A tyrosine on a loop of the target, a DUF5655 domain-containing protein from Bacillota, lies against two helices of the 64-residue minibinder examined here. All structures and outcomes below come from a structural model, so they are plausible predictions that no experiment has checked.

Target: MNRPEHYESDLLFYFDGKPREFSLYQRLFESMEQAFPDASVKVQKSQISFYCPKLFAAASIPVRRKKDWPRECLLVTFGLERQVISPRIAVAVEPYPNRWTHHVVVSQPEEIDGELLDWLSQAYQFCQIKGSRR

Starting binder, the initial running best: MDLREALEEVLKRLKEIEEKGDELAYAEIFWMLELAGENTEEFDAGYKEAYKEAIRKVEEKLNQ

Structure prediction before any mutation:
């Protein structure tokens, strides 16, 4: 996976005081790197964004939590043309017609599994179609 | 599709999301900016300001 020059120091700053969330992110990143070796990553102010070359996924420490979310969790976000229906999808929003943003709350490493990676793979494929192939 | 028509639709949707108070995910703003042709890798507004900043960027693009 293509990383920016200061990736590791930017991660340490992003996850400062959040060791559990950082551990969850590291496990997610390992899976993302294996599945999408040609993607790129950027650490931004409020999220970590994944591109190929268009945005297809993000990971973040939740800013606004719902009451039933674990205190220490990572929010994994991906976009598709349709809504996925699953109890694992905590929130789904359609900000633009046929553009569904899905948010999965991850609090255990085991939740970074084949189902989550399949959704991320669908978002990756959608990104390839909507983005420039050349 | 007409680029201007696409920008106007994106602007309409951003304003609708802001009006409803859907503040859950920063990534929705990134998706909307991408549809408007903006480079989201350079977008770094804080969460509370993100909708207003995104609307401003799309409006500036419409006025070019």
């Amino acid at each position: 996976m293509n990383r920016p020059e200061h990736y590791e120091s930017d991660l340490l700053f992003y996850f400062d005081g959040k060791p559990r969330e950082f551990s969850l992110y590291q496990r997610l990143f390992e899976s993302m790197e294996q599945a999408f070796p040609d993607a790129s990553v950027k650490v931004q102010k409020s999220q970590i964004s994944f591109y190929c070359p268009k945005l297809f996924a993000a990971a973040s420490i939740p800013v606004r939590r719902k009451k039933d979310w674990p205190r220490e969790c990572l929010l994994v976000t991906f976009g598709l043309e349709r809504q996925v229906i699953s109890p694992r999808i905590a929130v789904a929003v359609e900000p633009y017609p046929n553009r569904w943003t899905h948010h999965v709350v991850v609090s255990q490493p085991e939740e970074i599994d084949g189902e989550l990676l399949d959704w991320l793979s669908q978002a990756y494929q959608f990104c390839q179609i909507k983005g420039s192939r050349r | 599709m007409d680029l201007r028509e696409a920008l106007e639709e994106v602007l309409k949707r951003l304003k609708e999301i802001e009006e409803k108070g859907d503040e859950l995910a920063y990534a929705e703003i990134f998706w909307m900016l991408e549809l408007a042709g903006e480079n989201t890798e350079e977008f770094d507004a804080g969460y509370k300001e993100a909708y207003k900043e995104a609307i401003r960027k799309v409006e500036e693009k419409l006025n070019q």

## Variant 1

Q: Binder Y26 rests on target S46 and Q47. Binder E28 meets target V93, P95 and T101 and hydrogen-bonds to H103, while binder F43 bonds through its backbone to target Q44. What do Y26->I, E28->Q and F43->H do together?

A: They are predicted to destabilize the complex. No reliable pose emerges, so contacts cannot explain the loss.

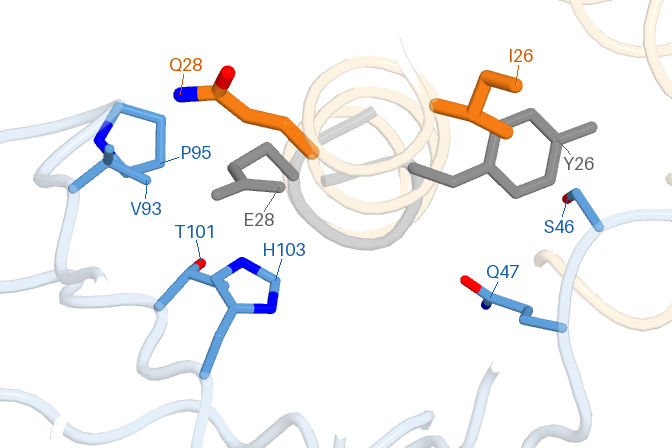
E28->Q and Y26->I near target S46, Q47 and H103, with old side chains gray, new ones orange and target residues blue. Dashes in these pictures mark polar contacts in a single prediction; some don't hold up in repeat predictions, and the text doesn't count them.

## Variant 2

Q: Binder loop residue T40 hydrogen-bonds to target Q44 and Y51. How does T40->F fare?

A: Predicted binding is about unchanged. Phenylalanine finds no lasting partner, but gains elsewhere, including a hydrogen bond from binder W31 to the target's L55 backbone, may compensate. T40 stays.

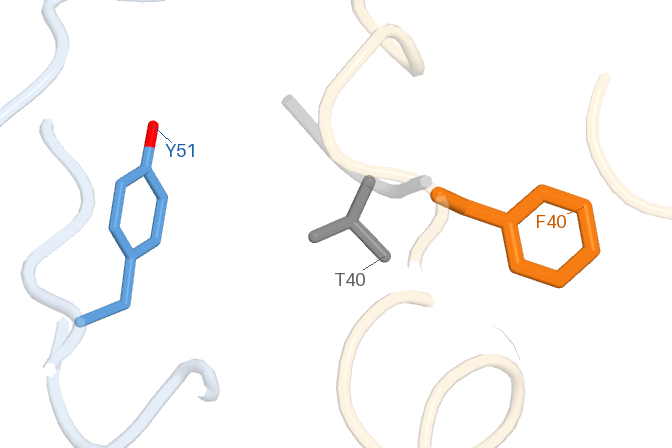
T40->F beside target Y51.

## Variant 3

Q: In binder helix 2, F30 touches target Q44, Q47 and L55, and its neighbor W31 covers target L55 and G79. What follows from F30->R with W31->F?

A: The modelled interaction gets weaker, and the binder's placement becomes uncertain. Adding charge and shrinking a ring may both reduce nonpolar cover over target L55.

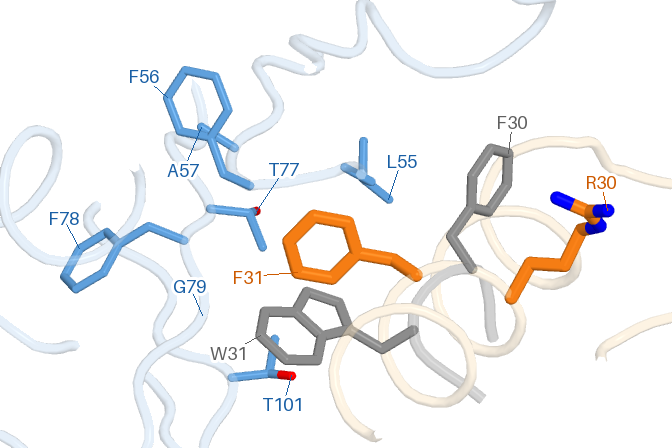
F30->R and W31->F near target L55, F56 and G79.

## Variant 4

Q: Binder loop residue L24 nestles against target W69 and V91. What is the effect of L24->F?

A: This variant is predicted to bind more weakly. There is no dependable pose to inspect, but a rigid ring may fit this spot less well than leucine.

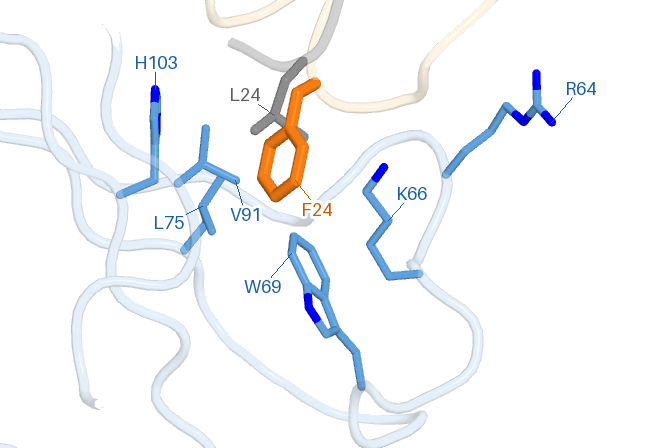
L24->F near target W69, L75 and V91.

## Variant 5

Q: V10, in binder helix 1, grazes the target's loop tyrosine, Y96. What does V10->L do?

A: The modelled interaction holds about level. Leucine now presses on target Y96 while binder M32 loses that contact, perhaps an even trade. The start remains the running best.

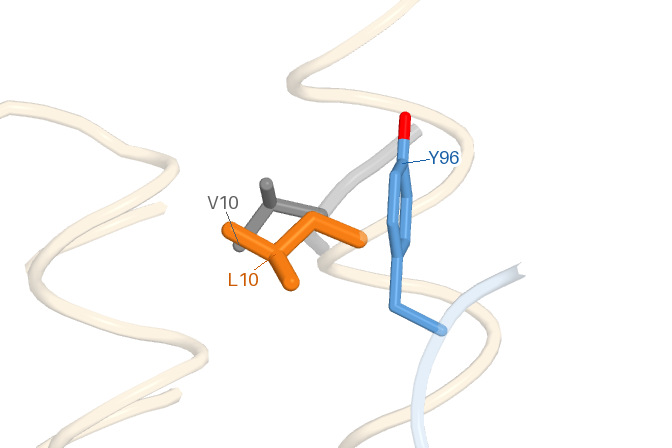
V10->L beside target Y96.

## Variant 6

Q: A27, in binder helix 2, touches T77 on a target strand. How does the complex respond to A27->F?

A: The replacement is predicted to stabilize it and is carried forward. F27 reaches target L55, F56, A57, A58, T77, F78 and T101, and its backbone hydrogen-bonds to target Q47. The ring probably buries a largely nonpolar surface that alanine leaves uncovered.

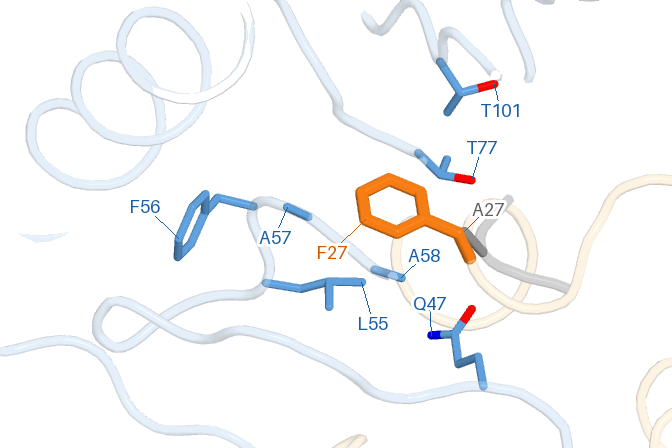
A27->F with target L55, F56, A58, T77 and T101.

## Variant 7

Q: Binder V10 now contacts target Y96, and binder loop residue D44 forms a salt bridge with target K45. Y47, in binder helix 3, touches target V63 and bonds through its backbone to target S46. What comes of V10->A, D44->T and Y47->F?

A: The variant is predicted to bind far more tightly and becomes the running best. A10 still meets target Y96, while T44 and F47 only brush the target. Binder W31 and T40 gain hydrogen bonds to target L55 and Y51, respectively. Trimming side chains may let the binder seat better, though this variant alone cannot divide the credit.

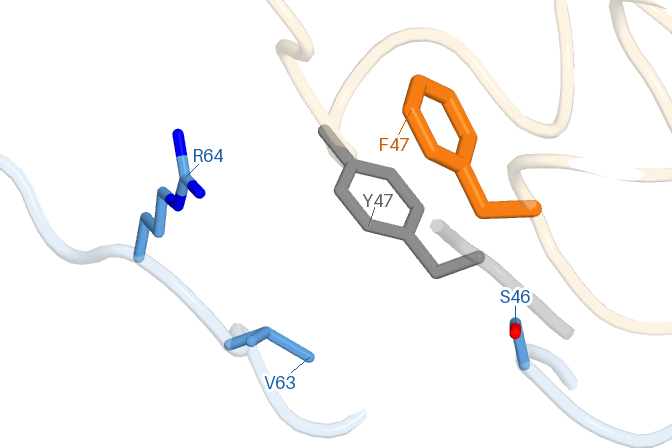
Y47->F near target S46, V63 and R64.

## Variant 8

Q: Binder F27 spans the target strands around A57 and T77, binder F30 meets target Q44 and L55, and binder F43 skims Q44. What about F27->M, F30->L and F43->Q?

A: The modelled interaction gets much weaker, with no trustworthy pose. Losing the broad aromatic faces at 27 and 30 is a plausible cause, but neither is tested alone here.

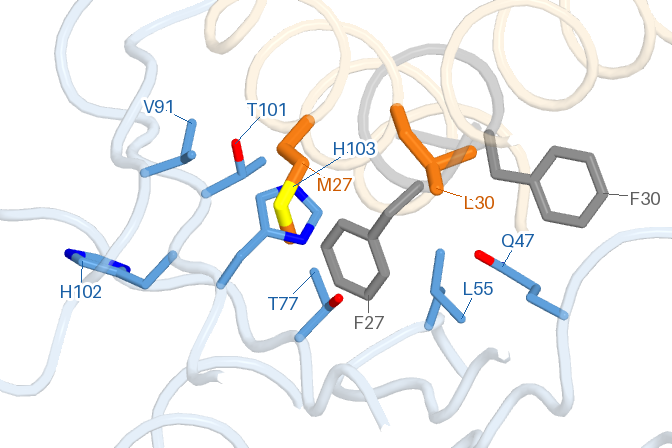
F27->M and F30->L, laid onto the earlier design's pose, near target Q47, L55 and T77.

## Variant 9

Q: R13, in binder helix 1, leans on target P95, and binder F43 lightly touches target Q44. Where do R13->M and F43->W lead?

A: The pair is predicted to destabilize the complex. M13 spreads over target V93, E94 and P95, W43 stays marginal, and binder E28 gains hydrogen bonds to target T101 and H103. These added contacts do not explain the decline.

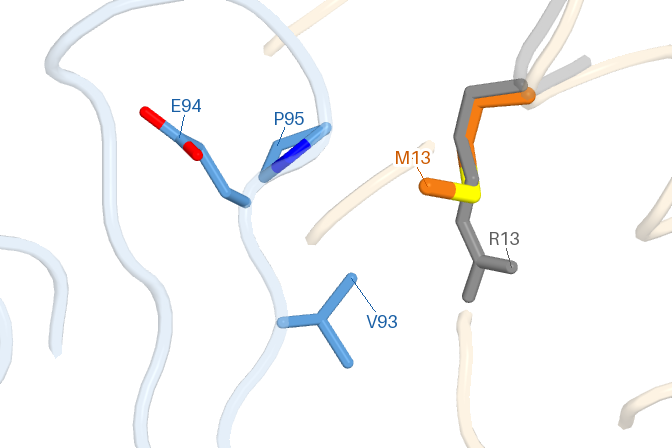
R13->M beside target V93, E94 and P95.

## Variant 10

Q: Binder L24 contacts target W69, and its backbone hydrogen-bonds to target H103. How does L24->H compare?

A: The histidine variant is predicted to bind more weakly. It gives up both contacts and merely grazes target R64, L75 and H103. Together with L24->F, this suggests that an aliphatic side chain suits the site better than a flat ring.

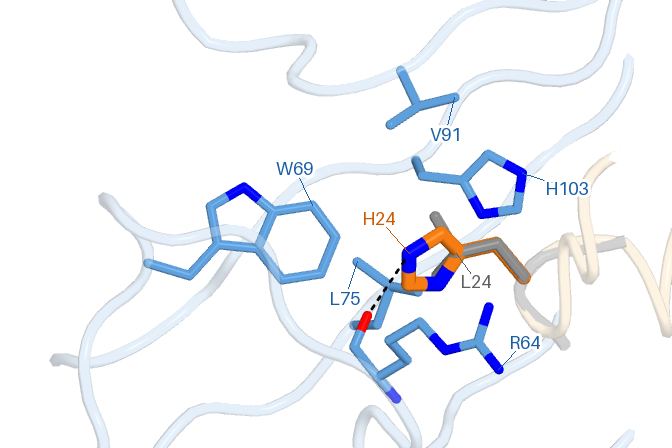
L24->H near target R64, W69, L75 and H103.

## Variant 11

Q: E9, in binder helix 1, lies against target Y96 and P97. What happens with E9->I?

A: Predicted stability is much the same, so E9 stays. Isoleucine touches the same residues, suggesting that the charge contributes little here.

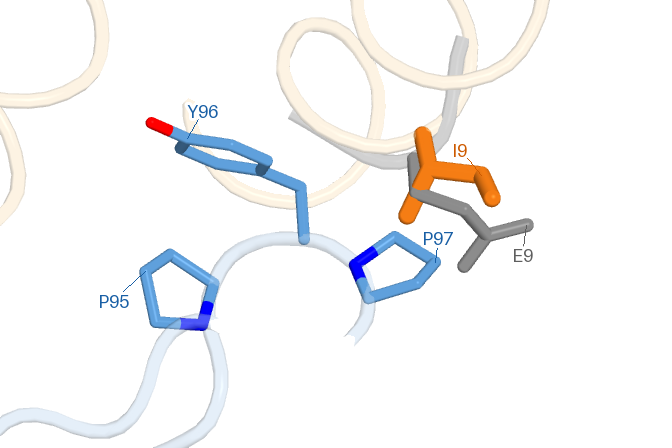
E9->I beside target P95, Y96 and P97.

## Variant 12

Q: Binder A10 sits against target Y96. What does restoring valine, A10->V, do?

A: The modelled interaction gets weaker. Valine hardly reaches Y96, and binder E9 and R13 shift their contacts along the same target loop. Alanine probably lets helix 1 settle more snugly, which supports a role for V10->A in variant 7.

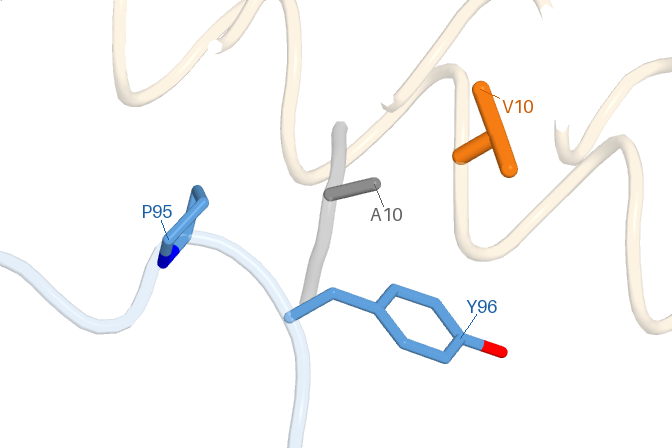
A10->V beside target P95 and Y96.

## Variant 13

Q: In binder helix 2, E28 covers target V93, P95 and T101. Binder E34 touches target K54, hydrogen-bonds to the L55 backbone and pairs with the charge of K130. What results from E28->D and E34->K?

A: They are predicted to destabilize the complex severely, and the pose is unresolved. Lysine may repel the target's lysines, and aspartate may be too short for glutamate's contacts. Either or both could be responsible.

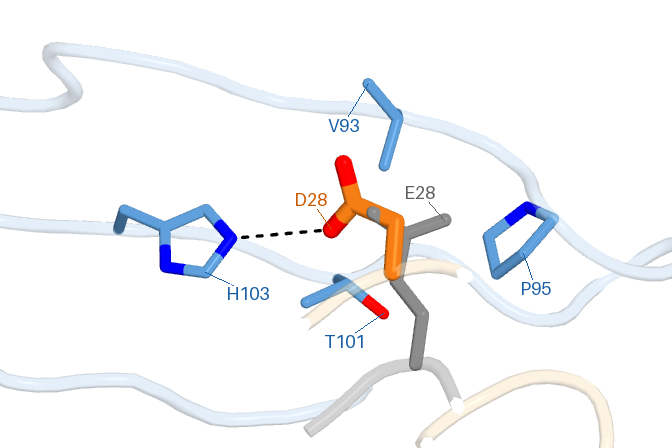
E28->D near target V93, P95, T101 and H103.

## Variant 14

Q: Binder F27 lies across the target strands, while binder loop residue A45 just reaches target K45. How do F27->T and A45->E fare?

A: The variant is predicted to bind far more weakly and cannot be placed reliably. Small, polar threonine probably leaves the strand surface uncovered, although A45->E may contribute.

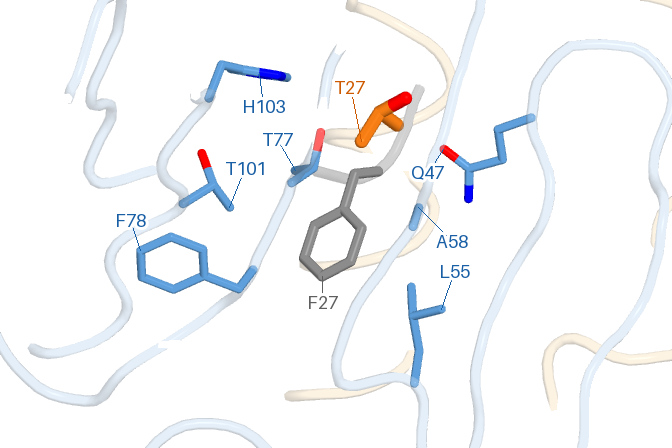
F27->T, laid onto the earlier design's pose, near target L55, A58, T77 and F78.

## Variant 15

Q: Binder E9 contacts target Y96 and P97, and Y26, in binder helix 2, contacts target S46 and Q47. What is the effect of E9->A with Y26->T?

A: The modelled interaction gets stronger, and both replacements enter the running best. A9 retains target Y96 and T26 retains target S46 and Q47, while binder A10 eases off Y96. Compact side chains may fit these target loops more easily, but the contacts offer no clear explanation.

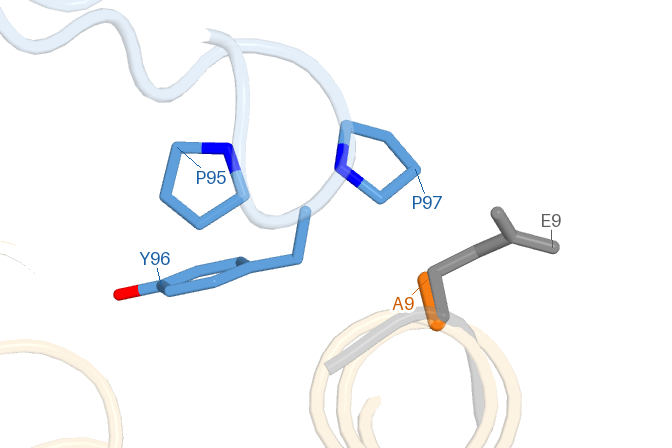
E9->A beside target P95, Y96 and P97.

## Variant 16

Q: Binder A10 now skims target P95 and Y96, binder loop residue G21 has no regular partner, and binder F47 grazes target S46. What do A10->I, G21->M and F47->Y bring?

A: A much weaker modelled interaction results, with no settled pose. Bulk at 10 would echo A10->V, but losing a flexible glycine or restoring the hydroxyl at 47 could also matter.

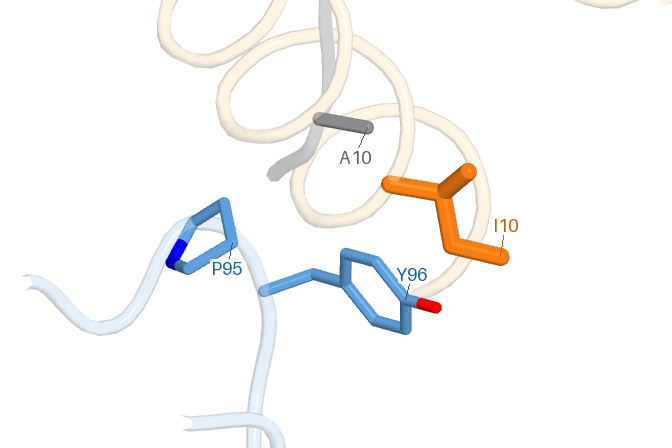
A10->I, laid onto the earlier design's pose, beside target P95 and Y96.

## Variant 17

Q: Binder loop residue E23 touches target V63, binder F30 meets target Q44 and L55, and binder F43 brushes Q44. How do E23->K, F30->M and F43->Y compare?

A: Together they are predicted to destabilize the complex. K23 and Y43 keep their predecessors' contacts, but M30 loses target Q44 and binder M1 leaves target Y96. Reduced coverage at 30 is one possible cause.

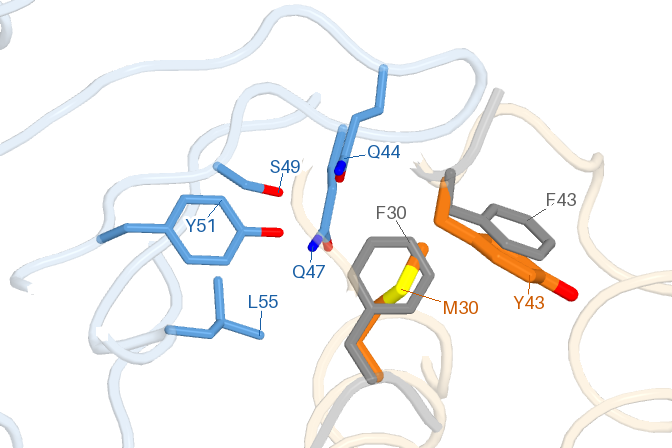
F30->M and F43->Y near target Q44, Y51 and L55.

## What the target wants

The best design overall is variant 15, predicted to bind far more tightly than the start. It carries E9->A, V10->A, Y26->T, A27->F, D44->T and Y47->F.

Final binder: MDLREALEAALKRLKEIEEKGDELATFEIFWMLELAGENTEEFTAGFKEAYKEAIRKVEEKLNQ

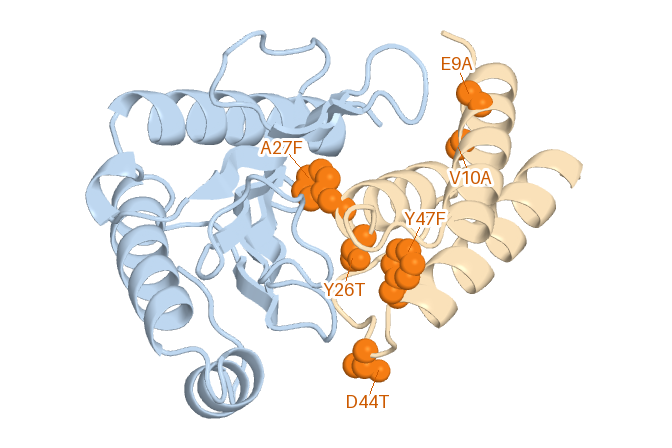
The final complex, with the target pale blue, the binder pale orange and side chains that differ from the start as orange spheres.

The predictions favor an aromatic face on binder helix 2, with F27 across the target strands and F30 and W31 beside it around target L55. Only F27 is supported by an isolated replacement. The glutamates at binder 28 and 34 also appear worth keeping, the first over target V93, P95 and T101 and the second paired with target K130.

Around this core, the predictions favor leucine at binder 24, against target W69, and alanine at 10, near target Y96. Binder A9, T26, T44 and F47 are favored as parts of combinations. They argue against rings at 24 and valine at 10 and, less directly, against stripping the aromatic face or placing a positive charge at 34.